User: The target is a VOC domain-containing protein, or perhaps one domain of it: MFDHTGIVVSDLARARAFYDAIGKPLGLVTADNGEQAFIFGKSKAEPIPYLWVGTLRPSYWADGSRTGVNQMHVAFVAPSKDAVDAFHAAGIAAGGTDHGAPGPREGAEGYYGAFLLDPDGNNIEAAFRDNLPYLHAS

The starting binder is a nanobody, numbered sequentially: QVQLVESGGGLVQPGGSLRLSCAASGFTFSKTSMNWYRQVPGQGLEWVTSISKKGKTYYADSVKGRFTVSRDNPKSTVSLQMNSLKPEDTGVYYCMAFDEDEATDAHWGQGTQVTVSS

Structure prediction before any mutation:
Amino acid sequence: MFDHTGIVVSDLARARAFYDAIGKPLGLVTADNGEQAFIFGKSKAEPIPYLWVGTLRPSYWADGSRTGVNQMHVAFVAPSKDAVDAFHAAGIAAGGTDHGAPGPREGAEGYYGAFLLDPDGNNIEAAFRDNLPYLHAS
Amino acid sequence: QVQLVESGGGLVQPGGSLRLSCAASGFTFSKTSMNWYRQVPGQGLEWVTSISKKGKTYYADSVKGRFTVSRDNPKSTVSLQMNSLKPEDTGVYYCMAFDEDEATDAHWGQGTQVTVSS
């Protein structure tokens, strides 16, 4: 479905520290994408899908768009409940803000998730789908 | 074998204080962040506070200024000093350890009951 999505951040090093920390329990890594961006995804062997994270405002953004004005929600697949728990703790230690502690979530059976705000206020989730094992098969 | 054991819970009046302790074993304590969560009656799990492996502290807004987290790496313990306690602080308090370097396991204690009631 997604090839990629993108966010703009105000401080690339700060953002990279956060995404490196939450990536470990999720099996995701950051990779350099020039001086003003990085990508967040599985690996070079699995280059799609990914999250693009950069300080350069994309040319296709509407005038008046700015970091933190339009809250973006992105949920990453977690391989287990333990990975959701670790995601939440790691993100807080790396400059994120708690926005929902790990636990069962309403709206779907077998849904276990946690929510953080990244340092720029983007809403980031790790979600484990107990009844959808194909989403977290390696 | 990883173990986390919370202690120090109990019944206290509003405005009182308690000090919780979490004793850890079976892992490299100095590499972990230590985290306190609470199960509030009739609600889900709530994050309370964290302390990183380097000693940096983070607090939920609801406890900031009243609670202080600390760690003693030689003793493999984390402590939570809770002052100016309110009825809404009632719950089961869980200690959780997360290895910041390996990031593969979250380990939970069994919890200690805190009851704030007049």
């Amino acid at each position: 479905m997604f090839d990629h999505t993108g966010i703009v951040v105000s401080d690339l090093a700060r953002a990279r520290a956060f995404y490196d920390a939450i990536g470990k329990p999720l099996g995701l890594v950051t990779a350099d994408n020039g001086e003003q961006a990085f990508i967040f995804g599985k690996s070079k062997a699995e280059p799609i899908p990914y999250l693009w994270v950069g300080t350069l405002r994309p040319s296709y953004w509407a005038d008046g768009s700015r970091t933190g004005v339009n809250q973006m929600h992105v949920a990453f697949v977690a391989p287990s409940k333990d990975a959701v728990d670790a995601f939440h703790a790691a993100g807080i230690a790396a400059g994120g803000t708690d926005h929902g502690a790990p636990g069962p979530r309403e709206g779907a059976e077998g849904y276990y998730g946690a929510f953080l705000l990244d340092p720029d206020g983007n809403n980031i989730e790790a979600a484990f789908r107990d009844n959808l094992p194909y989403l977290h098969a390696s | 074998q990883v173990q986390l054991v919370e202690s120090g819970g109990g019944l206290v009046q509003p405005g009182g204080s308690l000090r919780l302790s979490c004793a850890a074993s079976g892992f490299t304590f100095s590499k972990t962040s230590m985290n306190w969560y609470r199960q509030v009656p009739g609600q889900g799990l709530e994050w309370v506070t964290s302390i990183s492996k380097k000693g940096k502290t983070y607090y939920a807004d609801s406890v900031k200024g009243r609670f202080t987290v600390s760690r003693d790496n030689p003793k493999s313990t984390v402590s939570l000093q809770m002052n100016s306690l309110k009825p809404e602080d009632t719950g089961v308090y869980y200690c959780m350890a997360f290895d910041e370097d390996e990031a593969t396991d979250a380990h939970w204690g069994q919890g200690t009951q805190v009851t704030v009631s007049s």

What is the site like?

Advisor: It is largely helical, with the target's Ala86, Ala89, Ala90, Ile92 and Ala93 forming a nonpolar patch near Lys24, Asp82, Asp85 and His88. The binder meets it with CDR2, CDR3 and framework residues Tyr37, Trp47 and Trp108. All structures and binding effects here are a prediction model's plausible guesses, not measurements.

User: Each replacement is in the binder, and each variant is compared with the baseline, the best design so far. What about Phe98Arg in CDR3, where phenylalanine rests on the target's Ala86, Ala89 and Ala90?

Advisor: It is computed to be unfavorable. No reliable pose emerges, probably because alanines offer arginine's charge no partner.

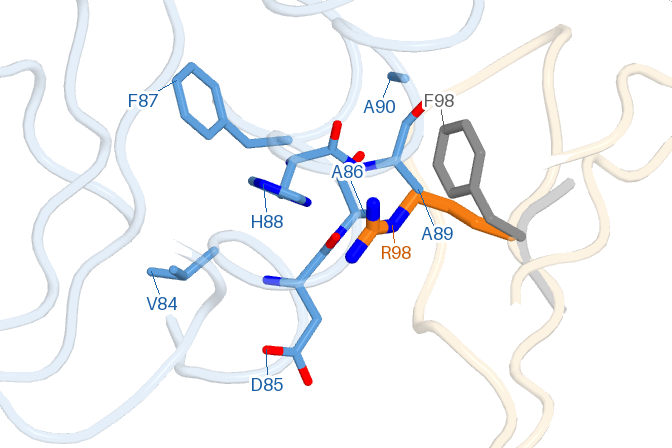
Phe98Arg, overlaid on the baseline pose near Ala86, Ala89 and Ala90, with the old side chain gray, the new orange and target residues blue. Here and below, any dashes link polar atoms that lie close in one sampled model; only those that persist from model to model count as bonds in the text.

User: And Asn35Gln in CDR1 with Met96Val in CDR3? Asn35 grazes the target's Ala89, and Met96 packs against it.

Advisor: The pair is computed to be strongly unfavorable, leaving the placement uncertain. Valine may fall short of Ala89, though either replacement could be responsible.

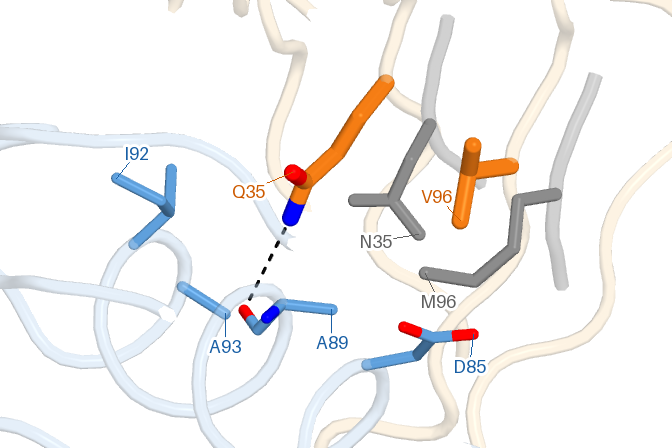
Asn35Gln and Met96Val near the target's Asp85, Ala89 and Ile92.

User: What about Asn35Ser, again beside the target's Ala89, with Ala103Val at a CDR3 position lacking steady contact?

Advisor: Together they are computed to be unfavorable. Without a dependable pose, the cause stays open.

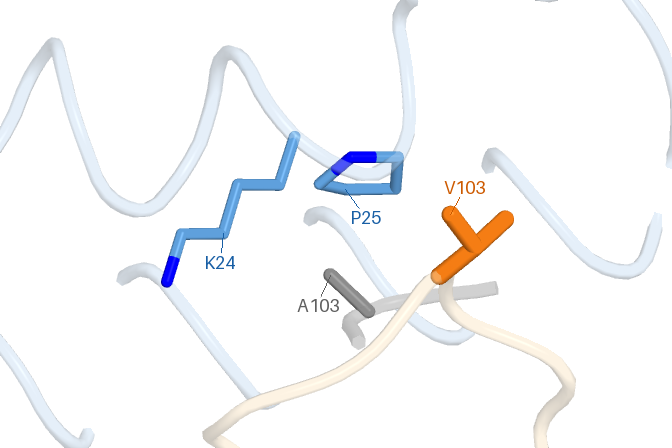
Ala103Val near the target's Lys24 and Pro25.

User: CDR3's Ala106 sits against the target's Asp85. How does Ala106Phe fare?

Advisor: The computed effect is strongly unfavorable. The binder has no clear placement, and a large ring may fit poorly beside that aspartate.

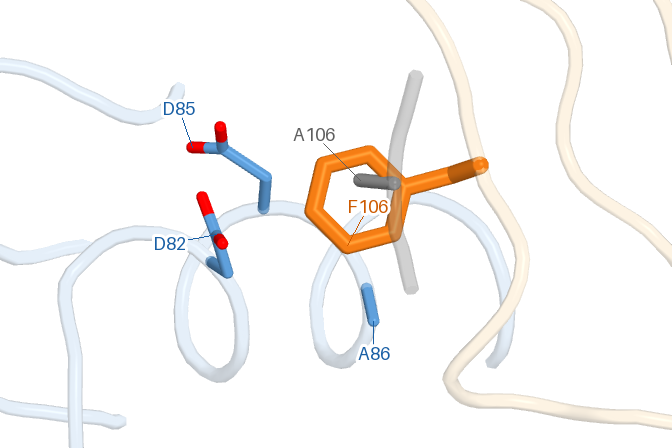
Ala106Phe near the target's Asp82, Asp85 and Ala86.

User: And Glu100Asn, where CDR3's glutamate brushes the target's Lys24 and Ala93?

Advisor: That is computed to be unfavorable, with an unresolved pose. Removing the negative charge may cost some attraction to Lys24.

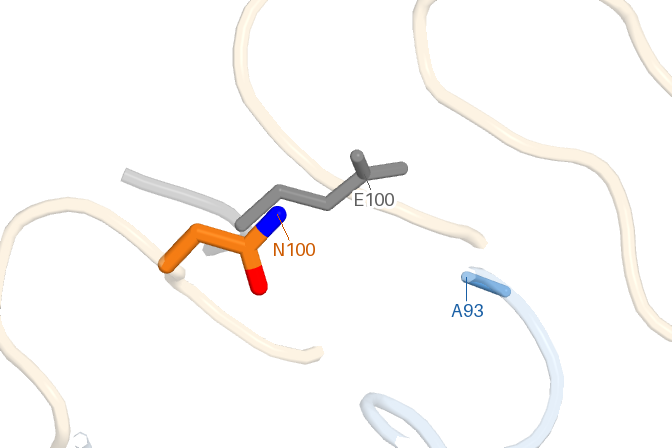
Glu100Asn, overlaid on the baseline pose near the target's Ala93.

User: What about Phe98Tyr with Asp101Gly? Phe98 covers the target's alanines, and Asp101 makes a backbone hydrogen bond with its Lys24.

Advisor: This variant is computed to be very unfavorable, and no trustworthy pose results. Tyrosine's hydroxyl might suit the patch poorly, or glycine might loosen CDR3.

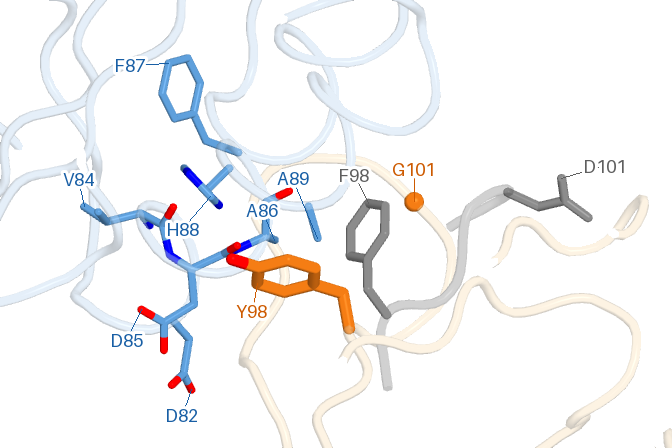
Phe98Tyr and Asp101Gly, overlaid on the baseline pose near the target's Asp85, Ala86 and Ala89.

User: What does Ala103Ile do alone, given that the alanine has no steady contact?

Advisor: It is computed to be unfavorable. The pose is uncertain, so contacts cannot explain it, though a branched side chain might disturb the loop.

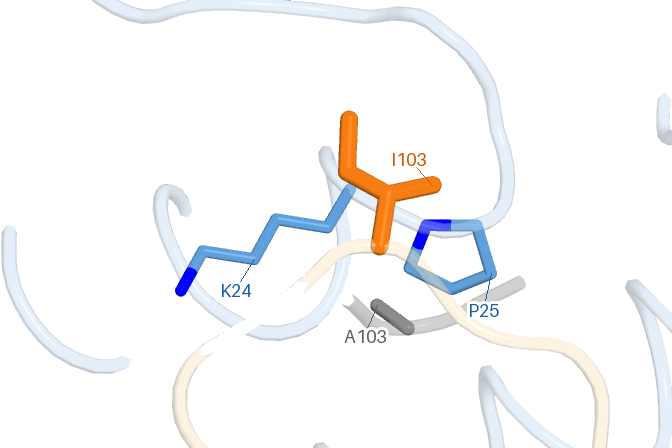
Ala103Ile near the target's Lys24 and Pro25.

User: And Ser52Asn in CDR2 with Ala106Pro? Ser52 has no lasting contact, while Ala106 touches the target's Asp85.

Advisor: The pair is computed to be favorable and becomes the baseline. Asn52 reaches the target's Ala93, and Pro106 lies against Asp82 as well as Asp85. Proline may also stiffen CDR3, but the credit cannot be divided.

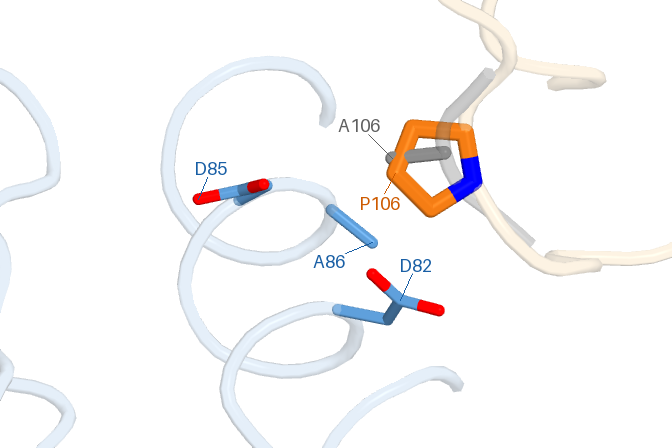
Ala106Pro near the target's Asp82, Asp85 and Ala86.

User: What about Phe98Leu, where the ring covers the target's Ala86, Ala89 and Ala90?

Advisor: Computed to be favorable, it joins the baseline. Leucine keeps those contacts, while the binder's Glu100 and Asp101 gain backbone hydrogen bonds with the target's Lys24. A smaller nonpolar side chain may let the loop settle better.

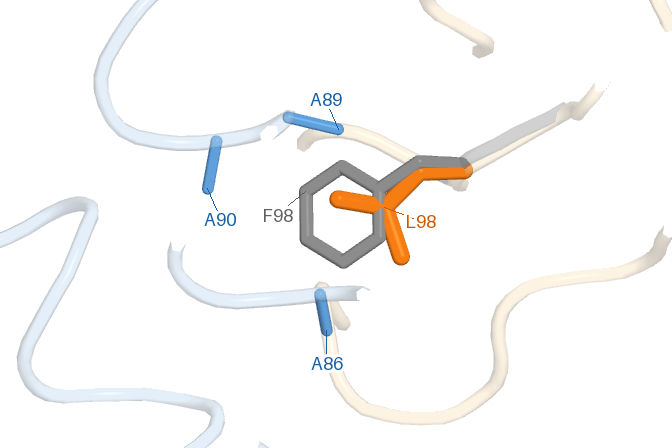
Phe98Leu near the target's Ala86, Ala89 and Ala90.

User: And Asn35Lys with Pro106Leu? Asn35 skims the target's Ala89, and Pro106 contacts its Asp82 and Asp85.

Advisor: The combination is computed to be strongly unfavorable, with no convincing pose. A charge near the alanines or the loss of proline's rigidity could explain it.

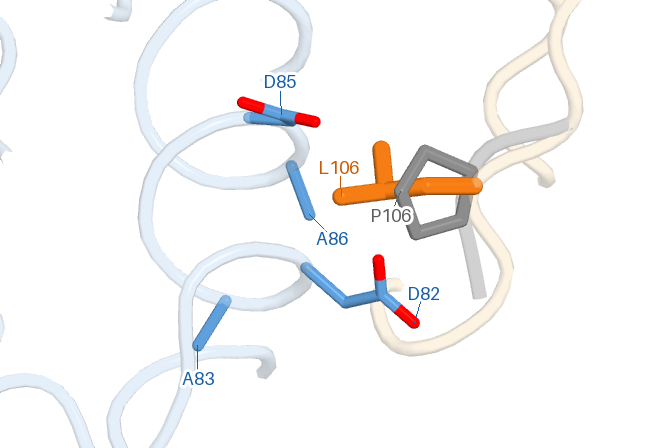
Pro106Leu, overlaid on the baseline pose near the target's Asp82, Asp85 and Ala86.

User: CDR1's Ser33 lightly touches the target's Ala89 and Ala93. What about Ser33Gly with Pro106Phe, replacing the proline against those aspartates?

Advisor: The computed result is very unfavorable. Gly33 has no steady contact, Phe106 trades the target's Asp85 for Ala86, and Asn52 leaves Ala93. The binder's Ala103 does gain the target's Pro25, and its Asp105 escapes the like charge of Asp82, but the shifted fit apparently costs more.

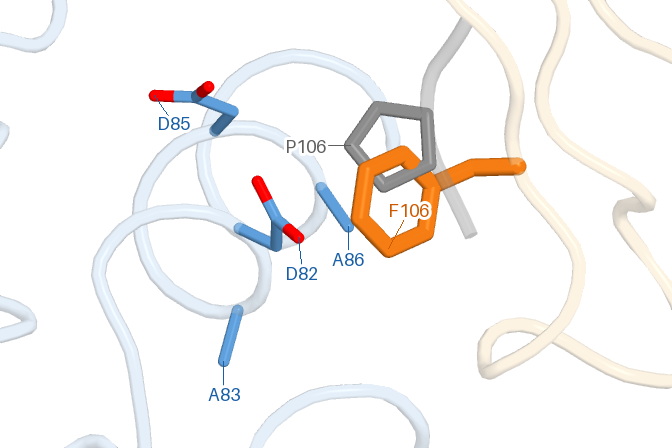
Pro106Phe near the target's Asp82, Asp85 and Ala86.

User: And Ser50Tyr with Ala103Met? CDR2's Ser50 grazes the target's Ile92, and Ala103 now rests on its Lys24.

Advisor: They are computed to be strongly unfavorable. The placement is doubtful, and added bulk at either position may crowd the interface.

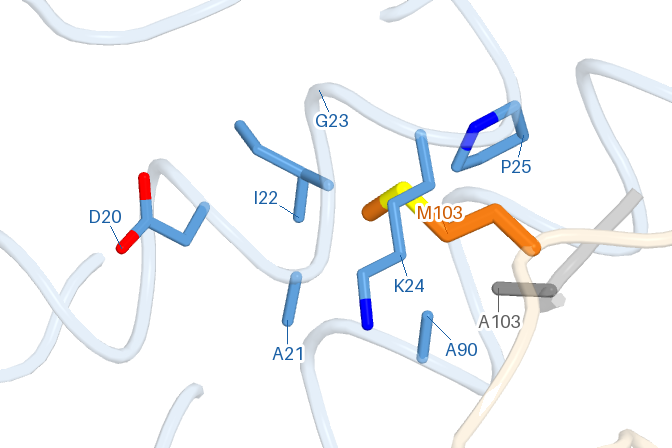
Ala103Met, overlaid on the baseline pose near the target's Ala21, Lys24 and Pro25.

User: What about Thr57Ile with Tyr58Gln in CDR2? Thr57 has no steady contact; Tyr58 packs against the target's Ile92 and Ala93 and hydrogen-bonds to Ala93's backbone.

Advisor: This pair is computed to be favorable and is carried forward. Ile57 also lacks steady contact, while Gln58 hydrogen-bonds to the backbone of the target's Ile92 and Gly96. Its flexible amide plausibly suits exposed backbone where the helix ends, though neither replacement is isolated.

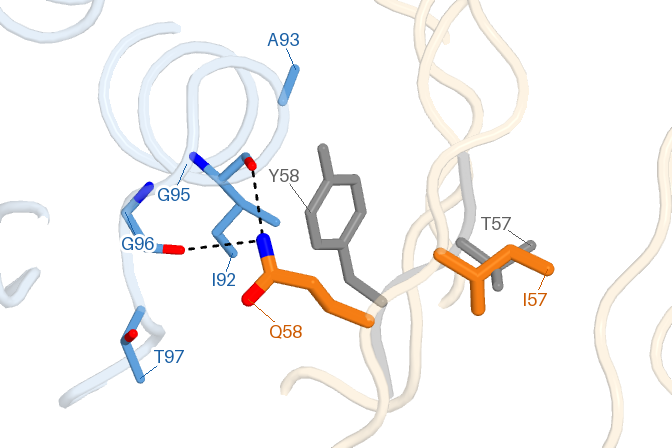
Thr57Ile and Tyr58Gln near the target's Ile92, Ala93 and Gly96.

User: Asn52 now both touches the target's Ala93 and hydrogen-bonds to its backbone. How does Asn52Ile fare?

Advisor: It is computed to be unfavorable. Isoleucine keeps the packing but loses the hydrogen bond, and the bonds from Gln58 to the target's Gly96 and from Glu100 to its Lys24 also vanish. The amide probably helps anchor the binder.

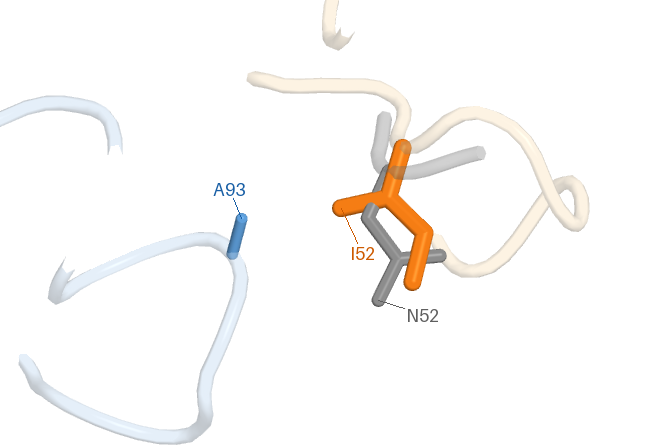
Asn52Ile beside the target's Ala93.

User: And Ser33Asp with Pro106Val? Ser33 brushes the target's Ala89 and Ala93, and Pro106 meets its Asp82 and Asp85.

Advisor: The computed effect is strongly unfavorable. Asp33 packs against Ala93 and Val106 adds Ala86, but Asn52 loses its packing, and those same Gln58 and Glu100 bonds disappear. Aspartate may intrude on Asn52 while bringing charge to a nonpolar surface.

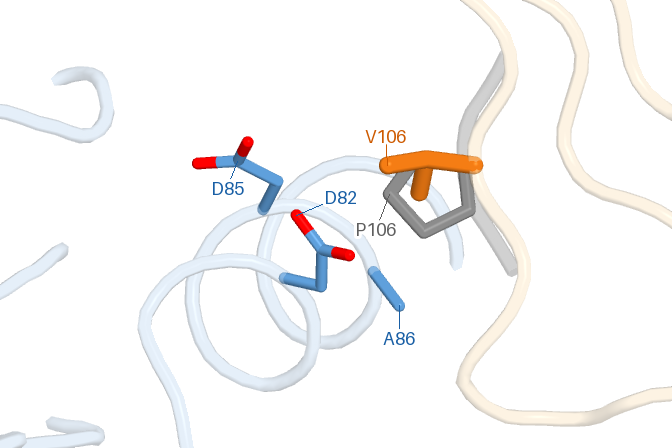
Pro106Val near the target's Asp82, Asp85 and Ala86.

User: What if Pro106Val, beside those aspartates, comes with Glu102Asp, where CDR3's glutamate just reaches the target's Lys24?

Advisor: That is computed to be unfavorable. Asp102 has no steady contact, Val106 exchanges the target's Asp82 for Ala86, and Glu100 loses its bond to Lys24. That loss recurs with both valine variants, suggesting that proline helps shape CDR3.

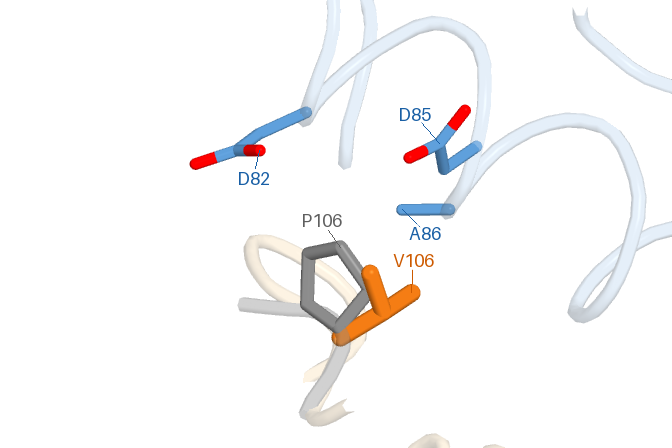
Pro106Val beside the target's Asp82, Asp85 and Ala86.

User: What about Asp101Phe, where the aspartate has a backbone hydrogen bond with the target's Lys24?

Advisor: The replacement is computed to be unfavorable. The bond survives, so contacts do not explain the result; lost attraction to lysine is one possibility.

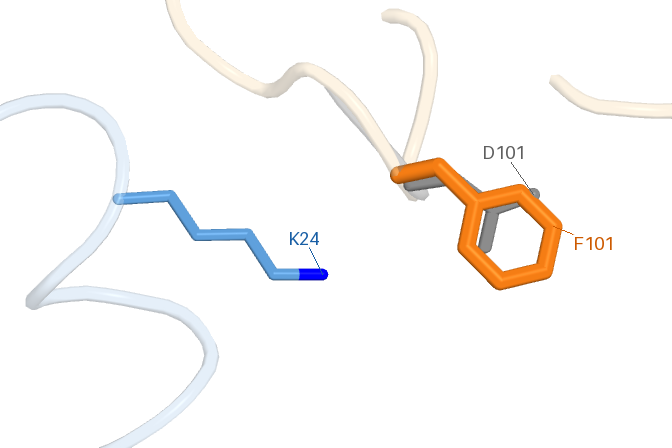
Asp101Phe beside the target's Lys24.

User: And Met96Glu, where methionine lies against the target's Ala89?

Advisor: It is computed to be strongly unfavorable, with no credible pose. A carboxylate probably fares poorly against alanine and near the target's Asp85.

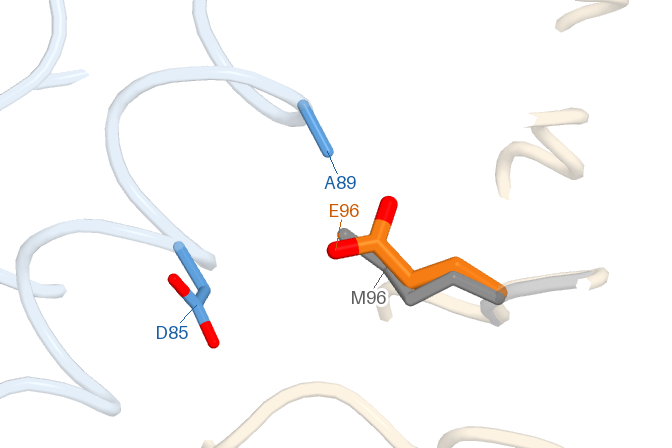
Met96Glu, overlaid on the baseline pose near the target's Asp85 and Ala89.

User: Which design is best overall?

Advisor: The one carrying Ser52Asn, Thr57Ile, Tyr58Gln, Phe98Leu and Ala106Pro is computed to be far more favorable than the start, with a confidently predicted interface: QVQLVESGGGLVQPGGSLRLSCAASGFTFSKTSMNWYRQVPGQGLEWVTSINKKGKIQYADSVKGRFTVSRDNPKSTVSLQMNSLKPEDTGVYYCMALDEDEATDPHWGQGTQVTVSS

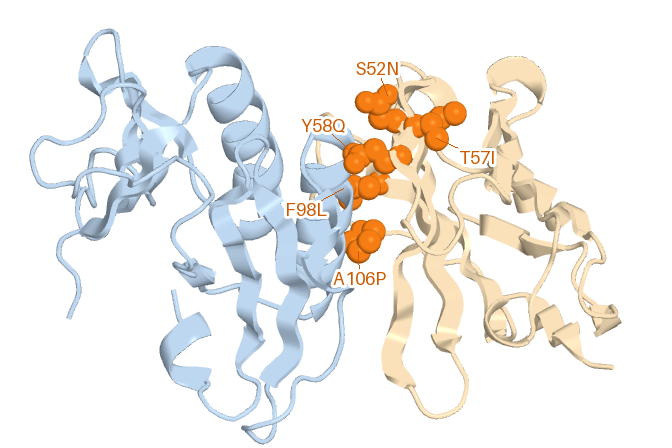
The final complex, with the target pale blue, the binder pale orange and side chains that differ from the start as orange spheres.

User: What does this target want from a binder?

Advisor: The predictions favor nonpolar side chains of moderate size, the binder's Met96 and Leu98, over the target's Ala86, Ala89 and Ala90. At the helix end, they favor amides, Asn52 and Gln58, bonding to the backbone of the target's Ile92, Ala93 and Gly96.

In CDR3, they favor acidic Glu100 and Asp101 and small Ala103 near the target's Lys24, with Pro106 against its Asp82 and Asp85. The framework aromatics, never varied, complete the modelled interface: Tyr37 bonds to the target's His88, Trp47 covers Ile92, and Trp108 bonds to Asp85.

The predictions argue against charge at binder positions 96 and 98, a nonpolar residue at 52, and bulk at 103 or 106. Changes at 33, 35, 50 and 102 also look unpromising, though each appears only alongside another replacement.